Student: The target is a dCTP deaminase from Bacillota, possibly just one domain of it. Which site does the binder, a nanobody, address?

Target: MLDKDAIKTEITRNSIYVDGGIDHIKDDYIEVTLGDTLKVYDAPYLSITNPTSTKEFKMDEDGFILKPNELYIGRTREYTKTYGFVPLLAESEELAAVGMEIHVTAGFGDNGFEGTWTLEIVCTNPTKVYPGMPIGRVYYYPLIGDADIEYRGKYFGQVEPTASRLSQEYEGQKVMVKKNVNK

Starting binder: QVQLQESGGGLVQAGGSLRLSCATSTHLSSLNLVAWFRQAPGKEREFVAVLNVKVDLTDYANSVKNRFTISRDNAKNTVYLQMNSLKPEDTAVYYCAAALKVVDALRAGYYDNWGQGTQVTVSS

Here is the predicted structure of the unmutated complex.
């Protein structure tokens, strides 16, 4: 795991990038914040074999109260980019203490990950969130081995976070789900 | 499209100091990286130091840490390399390089703007 000084070095080298630069470095991690937009699935049930539509809304200055037992799709404000390291996103201590999770699965990103982080947000109790609140911590692990993963491209890509990719793998199947074609 | 011009090279005795300058044709704030590379005879071009302009941080090759300092003067659009405690193994042609895009700072091939180089010779 990279310590604070190692993260700063890799930011200087562009092997770790974050919007806002070194101001996001805390102890031995980068702090990330909640964006202003949430999505919910807009269907009577979810399908892993067909795309499920989403309804998007923007939180205002007063924030939003998350309902328990509902999946919210959000994203970080910060665009991050990582080469030669494995990033791990974990929820902030304050959110974990109130039973909020920002991933349904493990928060490991890929080597070469680039973009804002997609957040799969669930809570056990009604919980107020707001745009710009601290939501997560990104830890960095060095890759060990002779992997040929090199810095790609001359640009940071504008890779947008996406909803679950499982439905895209099954897109060609005729599963008659209650797809909402009118939003 | 960015022009770079190095100066300040020369002959110096071991333990001596030199200051290299890299004048740029544009405001430094328009750049992402300004770096120094060096090439000794019969060797590949190697990383020496970098200024990441966007985060205002510097980094160095291990071989020059605590001896070399990269700095800038925004009013003159110039980046400097202060080289102290010079050793014969520091003898090389020193190149200034710049990148407008966010690229790996350690990889010479990712820099698209280069100066002509300035010779530094350290005698024993």
């Amino acid at each position: 795991m990279l310590d604070k000084d190692a993260i700063k070095t890799e930011i200087t080298r562009n092997s770790i990038y974050v919007d806002g630069g070194i101001d996001h470095i805390k102890d031995d991690y980068i702090e990330v914040t909640l964006g202003d937009t949430l999505k919910v699935y807009d269907a009577p049930y979810l399908s892993i074999t067909n795309p499920t539509s989403t309804k998007e809304f923007k939180m205002d200055e007063d924030g939003f109260i998350l309902k328990p037992n509902e999946l919210y799709i959000g994203r970080t404000r910060e665009y991050t980019k990582t080469y030669g390291f494995v990033p791990l996103l974990a929820e902030s201590e304050e959110l974990a203490a109130v039973g909020m999770e920002i991933h349904v699965t493990a928060g490991f990103g890929d080597n070469g990950f680039e973009g804002t982080w997609t957040l799969e947000i669930v809570c056990t109790n009604p919980t107020k969130v707001y745009p710009g609140m601290p939501i997560g911590r990104v830890y960095y692990y060095p890759l060990i081995g002779d992997a040929d993963i090199e810095y790609r491209g001359k640009y940071f890509g504008q890779v947008e976070p996406t909803a679950s990719r499982l439905s895209q793998e099954y897109e060609g199947q005729k599963v008659m789900v209650k797809k909402n074609v009118n939003k | 499209q960015v022009q770079l011009q190095e100066s300040g090279g020369g002959l110096v005795q071991a333990g001596g100091s030199l200051r290299l300058s890299c004048a740029t044709s544009t405001h430094l704030s328009s750049l992402n990286l300004v770096a120094w590379f060096r090439q000794a005879p019969g060797k590949e071009r190697e990383f020496v130091a970098v200024l990441n302009v966007k985060v205002d941080l510097t980094d160095y090759a291990n071989s020059v840490k605590n001896r070399f300092t990269i700095s800038r003067d925004n009013a003159k659009n110039t980046v400097y390399l202060q080289m102290n405690s010079l050793k014969p193994e520091d003898t090389a042609v020193y190149y200034c390089a710049a990148a407008l895009k966010v690229v790996d700072a350690l990889r010479a091939g990712y820099y698209d703007n280069w100066g002509q180089g300035t010779q530094v010779t350290v005698s024993s």

Tutor: Mainly the end of a helix and the adjoining loop, around target Thr12, Arg13 and Asn14. All structures and binding outcomes here are computed predictions, not measurements. Numbering is sequential along each chain, without an antibody scheme. Each candidate makes replacements in the template, the best binder so far, and is compared with it.

Student: Is binding impaired by Val102Thr with Ala105Ser, both in CDR3?

Tutor: Yes, severely in the prediction, and no reliable pose emerges. Val102 packs against target Asn14 and Phe156, while Ala105 rests on target Arg13 and shares a backbone hydrogen bond with it. Added hydroxyls may suit these snug contacts poorly, but neither replacement can be blamed alone.

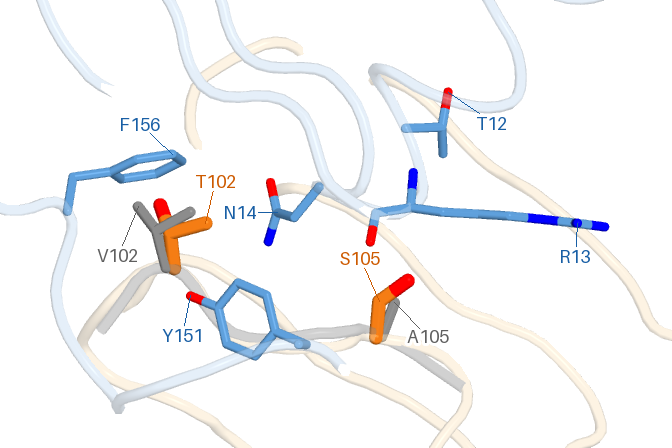
Val102Thr and Ala105Ser near target Arg13, Asn14 and Phe156, with old side chains gray, new ones orange and target residues blue. In every panel, a dashed line is a polar contact in that particular model; the text counts only contacts that most of the models share.

Student: Is Asn52Gln, in CDR2, expected to enhance or reduce affinity?

Tutor: To reduce it greatly, with the pose left uncertain. Asn52 packs on target Thr12 and hydrogen-bonds to its backbone and to target Asn14. Glutamine keeps the amide, but its extra carbon probably misplaces it.

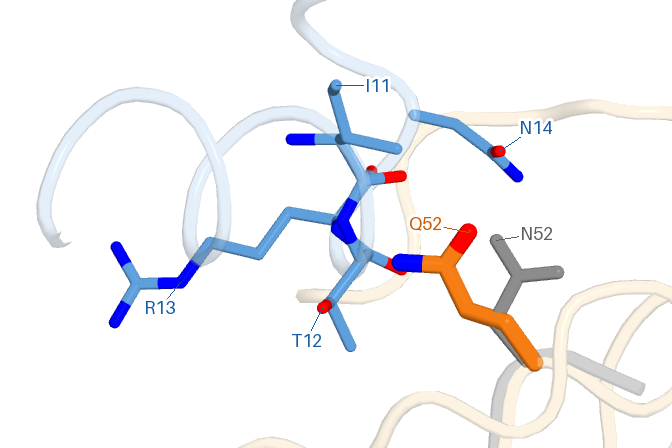
Asn52Gln beside target Thr12 and Asn14.

Student: Is Leu33Gln, in CDR1, harmful or helpful?

Tutor: Very harmful, apparently: the modeled complex becomes unreliable. Leu33 only grazes target Thr12 and Asn14, so contacts explain little. It may support the binder's own loops.

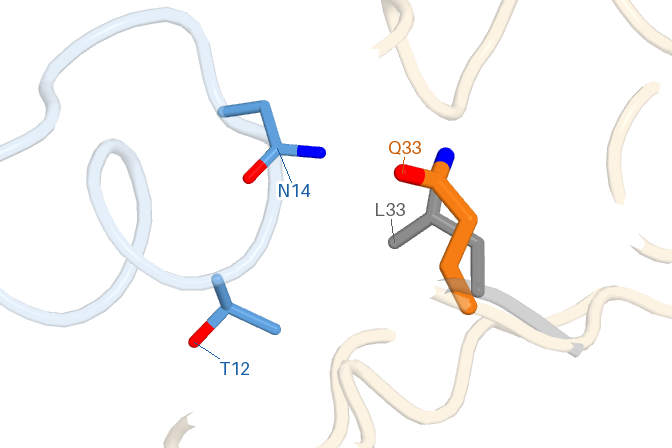
Leu33Gln near target Thr12 and Asn14.

Student: True or false: with Asn52Asp, the binder no longer binds as well as the template.

Tutor: True, predicted binding is far weaker, with no dependable pose. Aspartate matches asparagine's size but is charged and cannot donate a hydrogen bond to target Thr12's backbone carbonyl. Chemistry seems to matter alongside length.

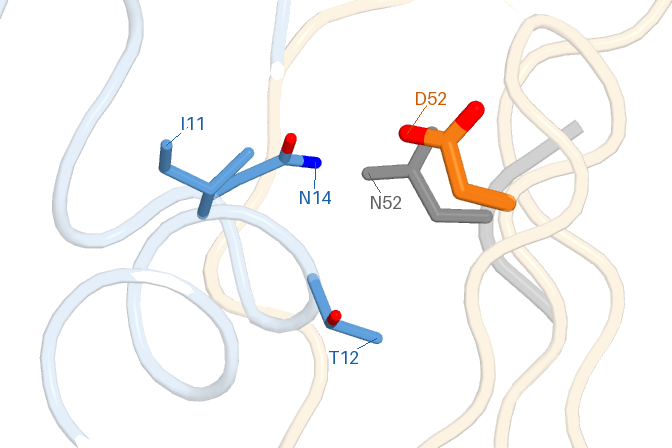
Asn52Asp beside target Ile11, Thr12 and Asn14.

Student: Is Val102Phe tolerated without loss of affinity?

Tutor: Yes, and predicted affinity even improves, so this becomes the template. Valine touches target Asn14 and Phe156; phenylalanine keeps Asn14 and reaches target Tyr17, Lys81 and Tyr83. Its broad ring plausibly covers aromatic surface and lysine's carbon chain beyond valine's reach.

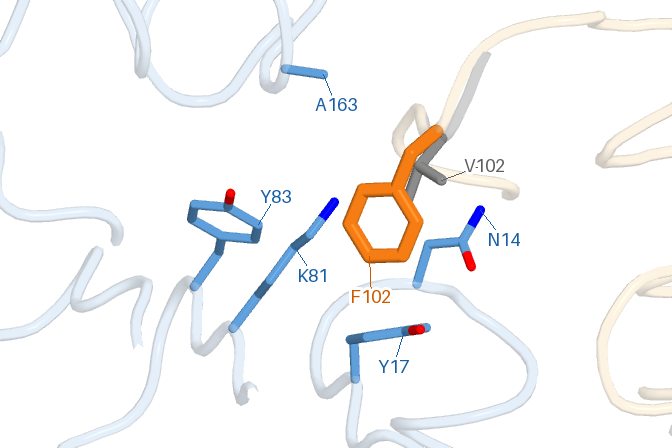
Val102Phe among target Asn14, Tyr17, Lys81 and Tyr83.

Student: Is binding lost with Leu33Met and Asn52Ser together?

Tutor: Yes, predicted binding declines steeply, and the placement is doubtful. Serine may be too short to reproduce Asn52's hydrogen bonds, here to the target's Ile11 and Thr12 backbone and Asn14. Methionine, replacing a leucine with scant target contact, could also contribute.

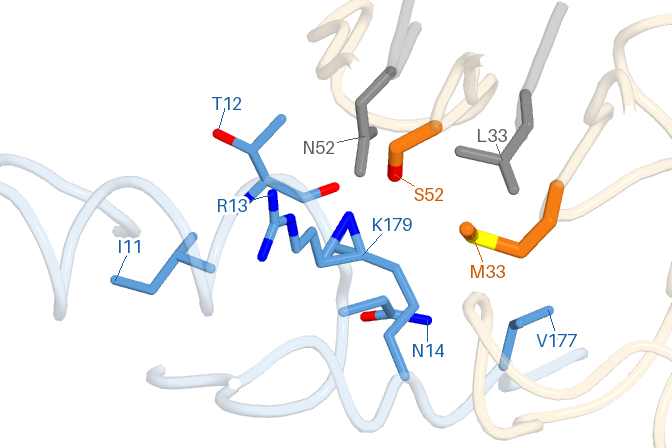
Leu33Met and Asn52Ser near target Ile11, Thr12 and Asn14.

Student: Does Val55Gly impair binding?

Tutor: Yes, heavily in the model, which settles on no trustworthy pose. Val55 packs on target Ile11. Glycine removes that hydrophobic side chain and may also loosen CDR2.

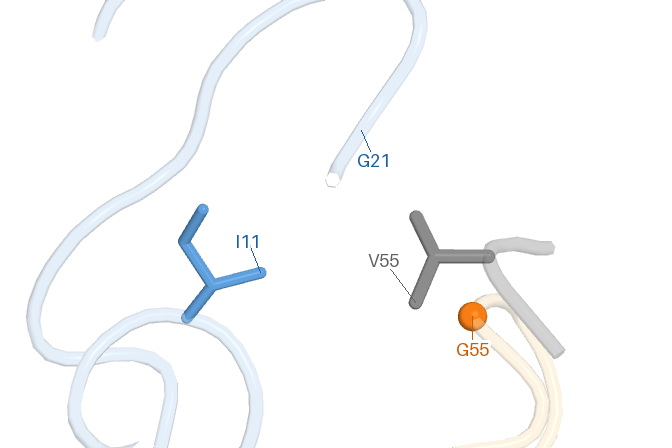
Val55Gly beside target Ile11.

Student: Should we expect Ala105Val to raise or lower affinity?

Tutor: To lower it sharply, without a convincing pose. Alanine lies close against target Arg13, backbone bonded to backbone, and a branched side chain may crowd that approach.

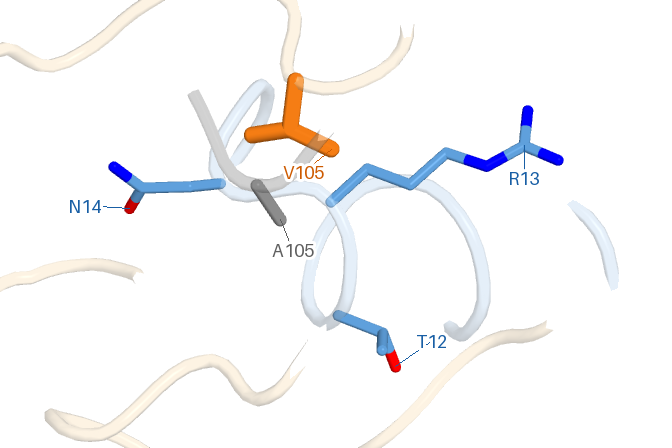
Ala105Val near target Thr12, Arg13 and Asn14.

Student: Is Asp59Ser in CDR2, with Tyr110Asp in CDR3, harmful or helpful?

Tutor: Helpful, by prediction, and both join the template. Position 59 still packs on target Thr12, but its salt bridge to target Arg13 becomes a hydrogen bond. Tyr110 packs on target Phe156 and Glu160 and hydrogen-bonds to the target backbone at Phe156 and Gly157; Asp110 makes no lasting contact.

The pose shifts, with binder Tyr60 gaining a backbone hydrogen bond to Arg13 and binder Val55 leaving target Ile11. The new seating may outweigh the losses, though neither replacement earns separate credit.

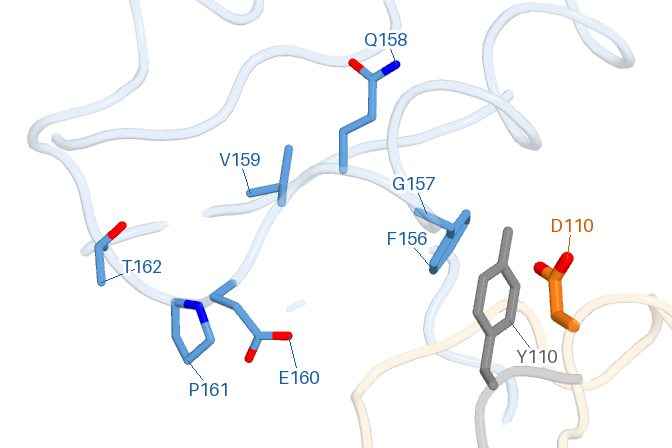
Tyr110Asp near target Phe156, Gly157 and Glu160.

Student: True or false: with Leu106Phe, in CDR3, binding falls below the template's.

Tutor: True, the model has it binding less well. Leucine packs on target Arg13; phenylalanine adds target Thr9, and the pose moves. Binder Val55 regains target Ile11, and binder Asp104 packs and forms a salt bridge with Arg13. However, binder Ser59 and Tyr60 lose their hydrogen bonds to that arginine, which may matter more.

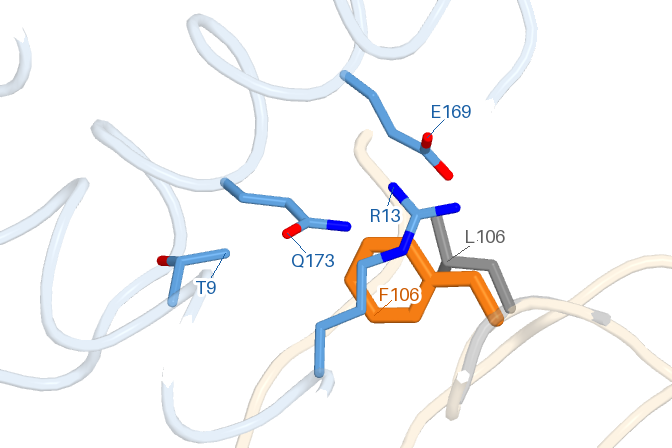
Leu106Phe beside target Thr9 and Arg13.

Student: Are Leu57Thr in CDR2 and Val103Phe in CDR3 tolerated together?

Tutor: No, predicted affinity drops. Thr57 keeps leucine's packing on target Lys8, Thr12 and Ile22 and adds a hydrogen bond to Thr12. Position 103 keeps its backbone bond to target Asn14, and binder Val55 returns to target Ile11. These contacts don't explain the decline; perhaps smaller, more polar threonine covers its patch less well.

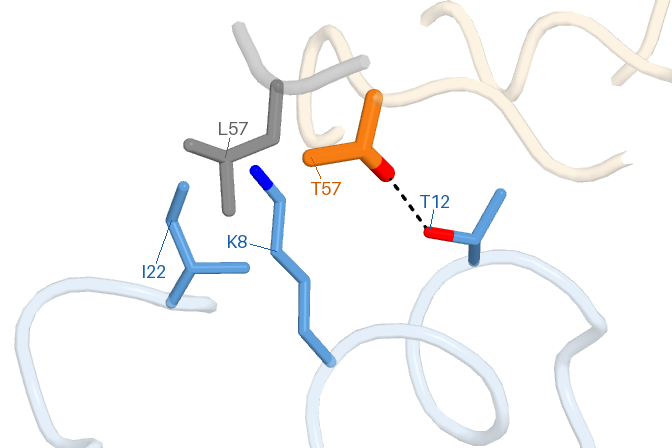
Leu57Thr against target Lys8, Thr12 and Ile22.

Student: Is binding lost with Leu57Val and Val103Leu?

Tutor: Yes, computed binding falls drastically, leaving no credible pose. Valine may be too short for leucine's patch on target Lys8, Thr12 and Ile22. Alternatively, a larger residue at 103 may disturb its backbone bond to target Asn14.

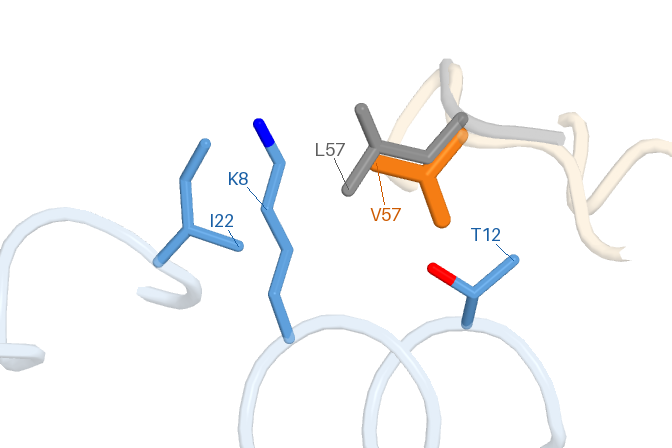
Leu57Val facing target Lys8, Thr12 and Ile22.

Student: Is binding impaired by Phe102Ser?

Tutor: Yes, it is predicted to weaken. In this template, the ring packs on target Asn14, Tyr17, Lys81 and Phe156, whereas serine merely brushes Asn14 and Lys81. That supports the value of a large nonpolar surface here.

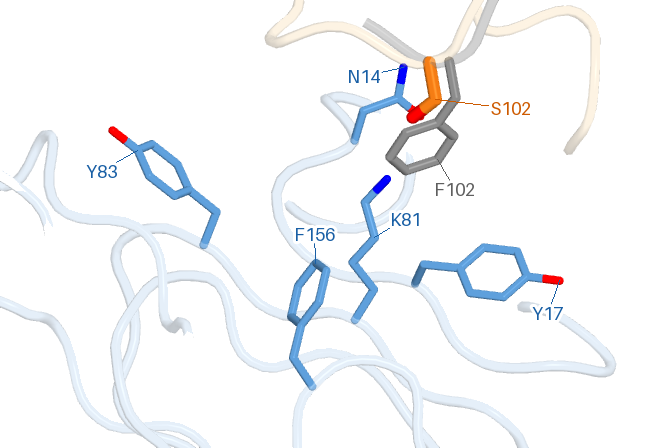
Phe102Ser among target Asn14, Tyr17, Lys81 and Phe156.

Student: Is Leu33Tyr expected to enhance or reduce affinity?

Tutor: To reduce it substantially, with no secure placement. Leucine hardly meets target Thr12 and Asn14, yet every candidate replacing it fares poorly. Its particular shape may matter inside the binder.

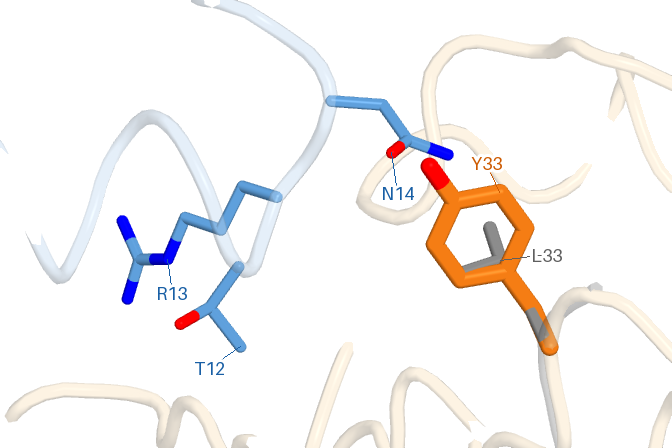
Leu33Tyr near target Thr12, Arg13 and Asn14.

Student: Is Asp104Leu, in CDR3, harmful or helpful?

Tutor: Helpful, according to the prediction, so it enters the template. Aspartate forms a salt bridge with target Arg152; leucine instead packs on target Tyr83 as the pose shifts. Covering an aromatic ring may be worth more than an ion pair competing with water.

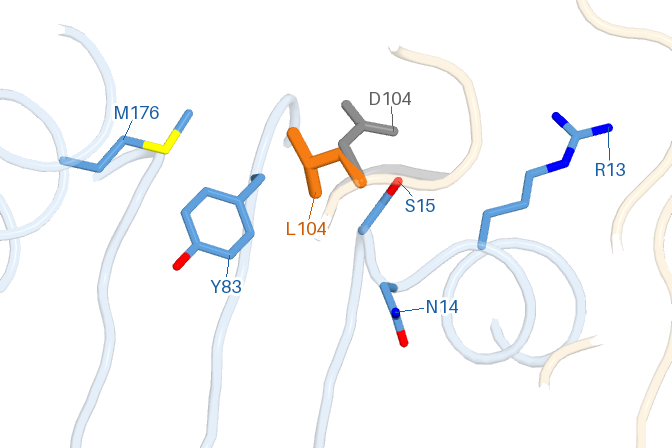
Asp104Leu near target Asn14, Tyr83 and Met176.

Student: True or false: with Ser59Thr and Tyr111Phe, the binder binds less well than the template.

Tutor: True, much less well in the prediction, and its position is uncertain. Ser59 packs on target Thr12 and hydrogen-bonds to target Arg13, where threonine's methyl might intrude. Tyr111, in CDR3, has no persistent target contact, but losing its hydroxyl could affect the loop. The effects can't be separated.

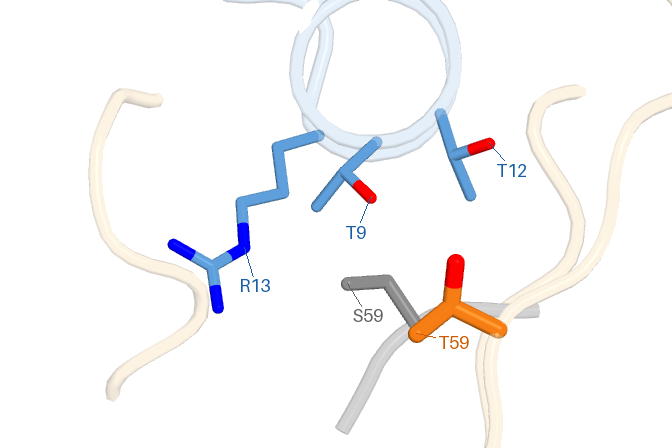
Ser59Thr near target Thr9, Thr12 and Arg13.

Student: Is Ala105Val tolerated in the present template?

Tutor: No, predicted affinity again falls sharply. Valine keeps alanine's packing and backbone hydrogen bond with target Arg13, but the pose shifts. The contacts alone don't account for the loss; accommodating the branch may worsen the overall fit.

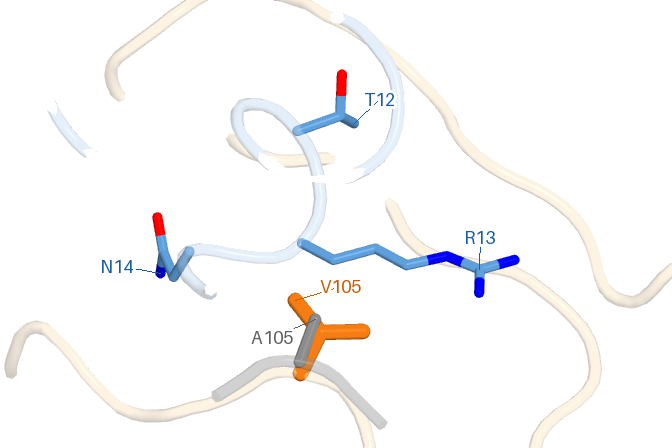
Ala105Val beside target Thr12, Arg13 and Asn14.

Student: Which design is best overall?

Tutor: The one carrying Asp59Ser, Val102Phe, Asp104Leu and Tyr110Asp. It is predicted to bind far better than the starting binder, with a confidently modeled interface.

Final binder: QVQLQESGGGLVQAGGSLRLSCATSTHLSSLNLVAWFRQAPGKEREFVAVLNVKVDLTSYANSVKNRFTISRDNAKNTVYLQMNSLKPEDTAVYYCAAALKFVLALRAGDYDNWGQGTQVTVSS

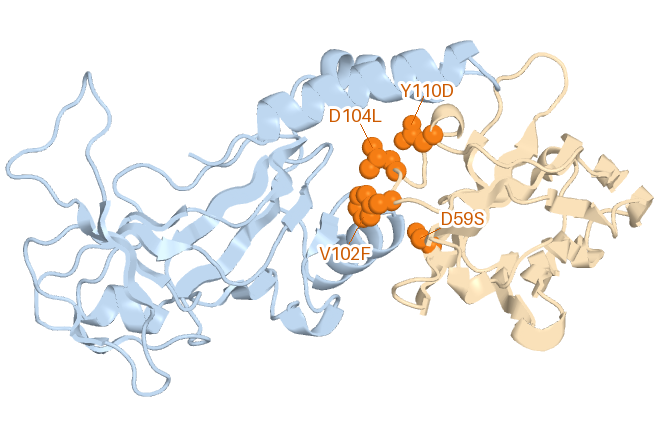
The final complex, with the target pale blue, the binder pale orange and side chains that differ from the start as orange spheres.

Student: What does this target want from a binder?

Tutor: The predictions favor a close, hydrogen-bonded fit around target Thr12, Arg13 and Asn14. Binder Asn52 supplies a short, neutral amide to Thr12 and Asn14, while binder Asn32 and the Val103 backbone also bond to Asn14. Arg13 is held by the binder's Ser59, the backbones of Tyr60 and Ala105, and packing from Ala105 and Leu106.

Around that core, they favor hydrophobic cover: binder Leu57 on target Lys8, Thr12 and Ile22, an aromatic ring at 102 on target Asn14, Tyr17 and Lys81, and leucine at 104 on target Tyr83.

They argue against lengthening or charging binder Asn52, enlarging Ala105 or Leu106, shrinking Phe102, putting glycine at 55, or replacing Leu33 despite its slight contact. Evidence at 57, 59, 103, 110 and 111 is less certain because those replacements come in pairs. Extra contacts and salt bridges alone don't ensure better predicted binding; preserving the fit around the target's helix end appears to matter more.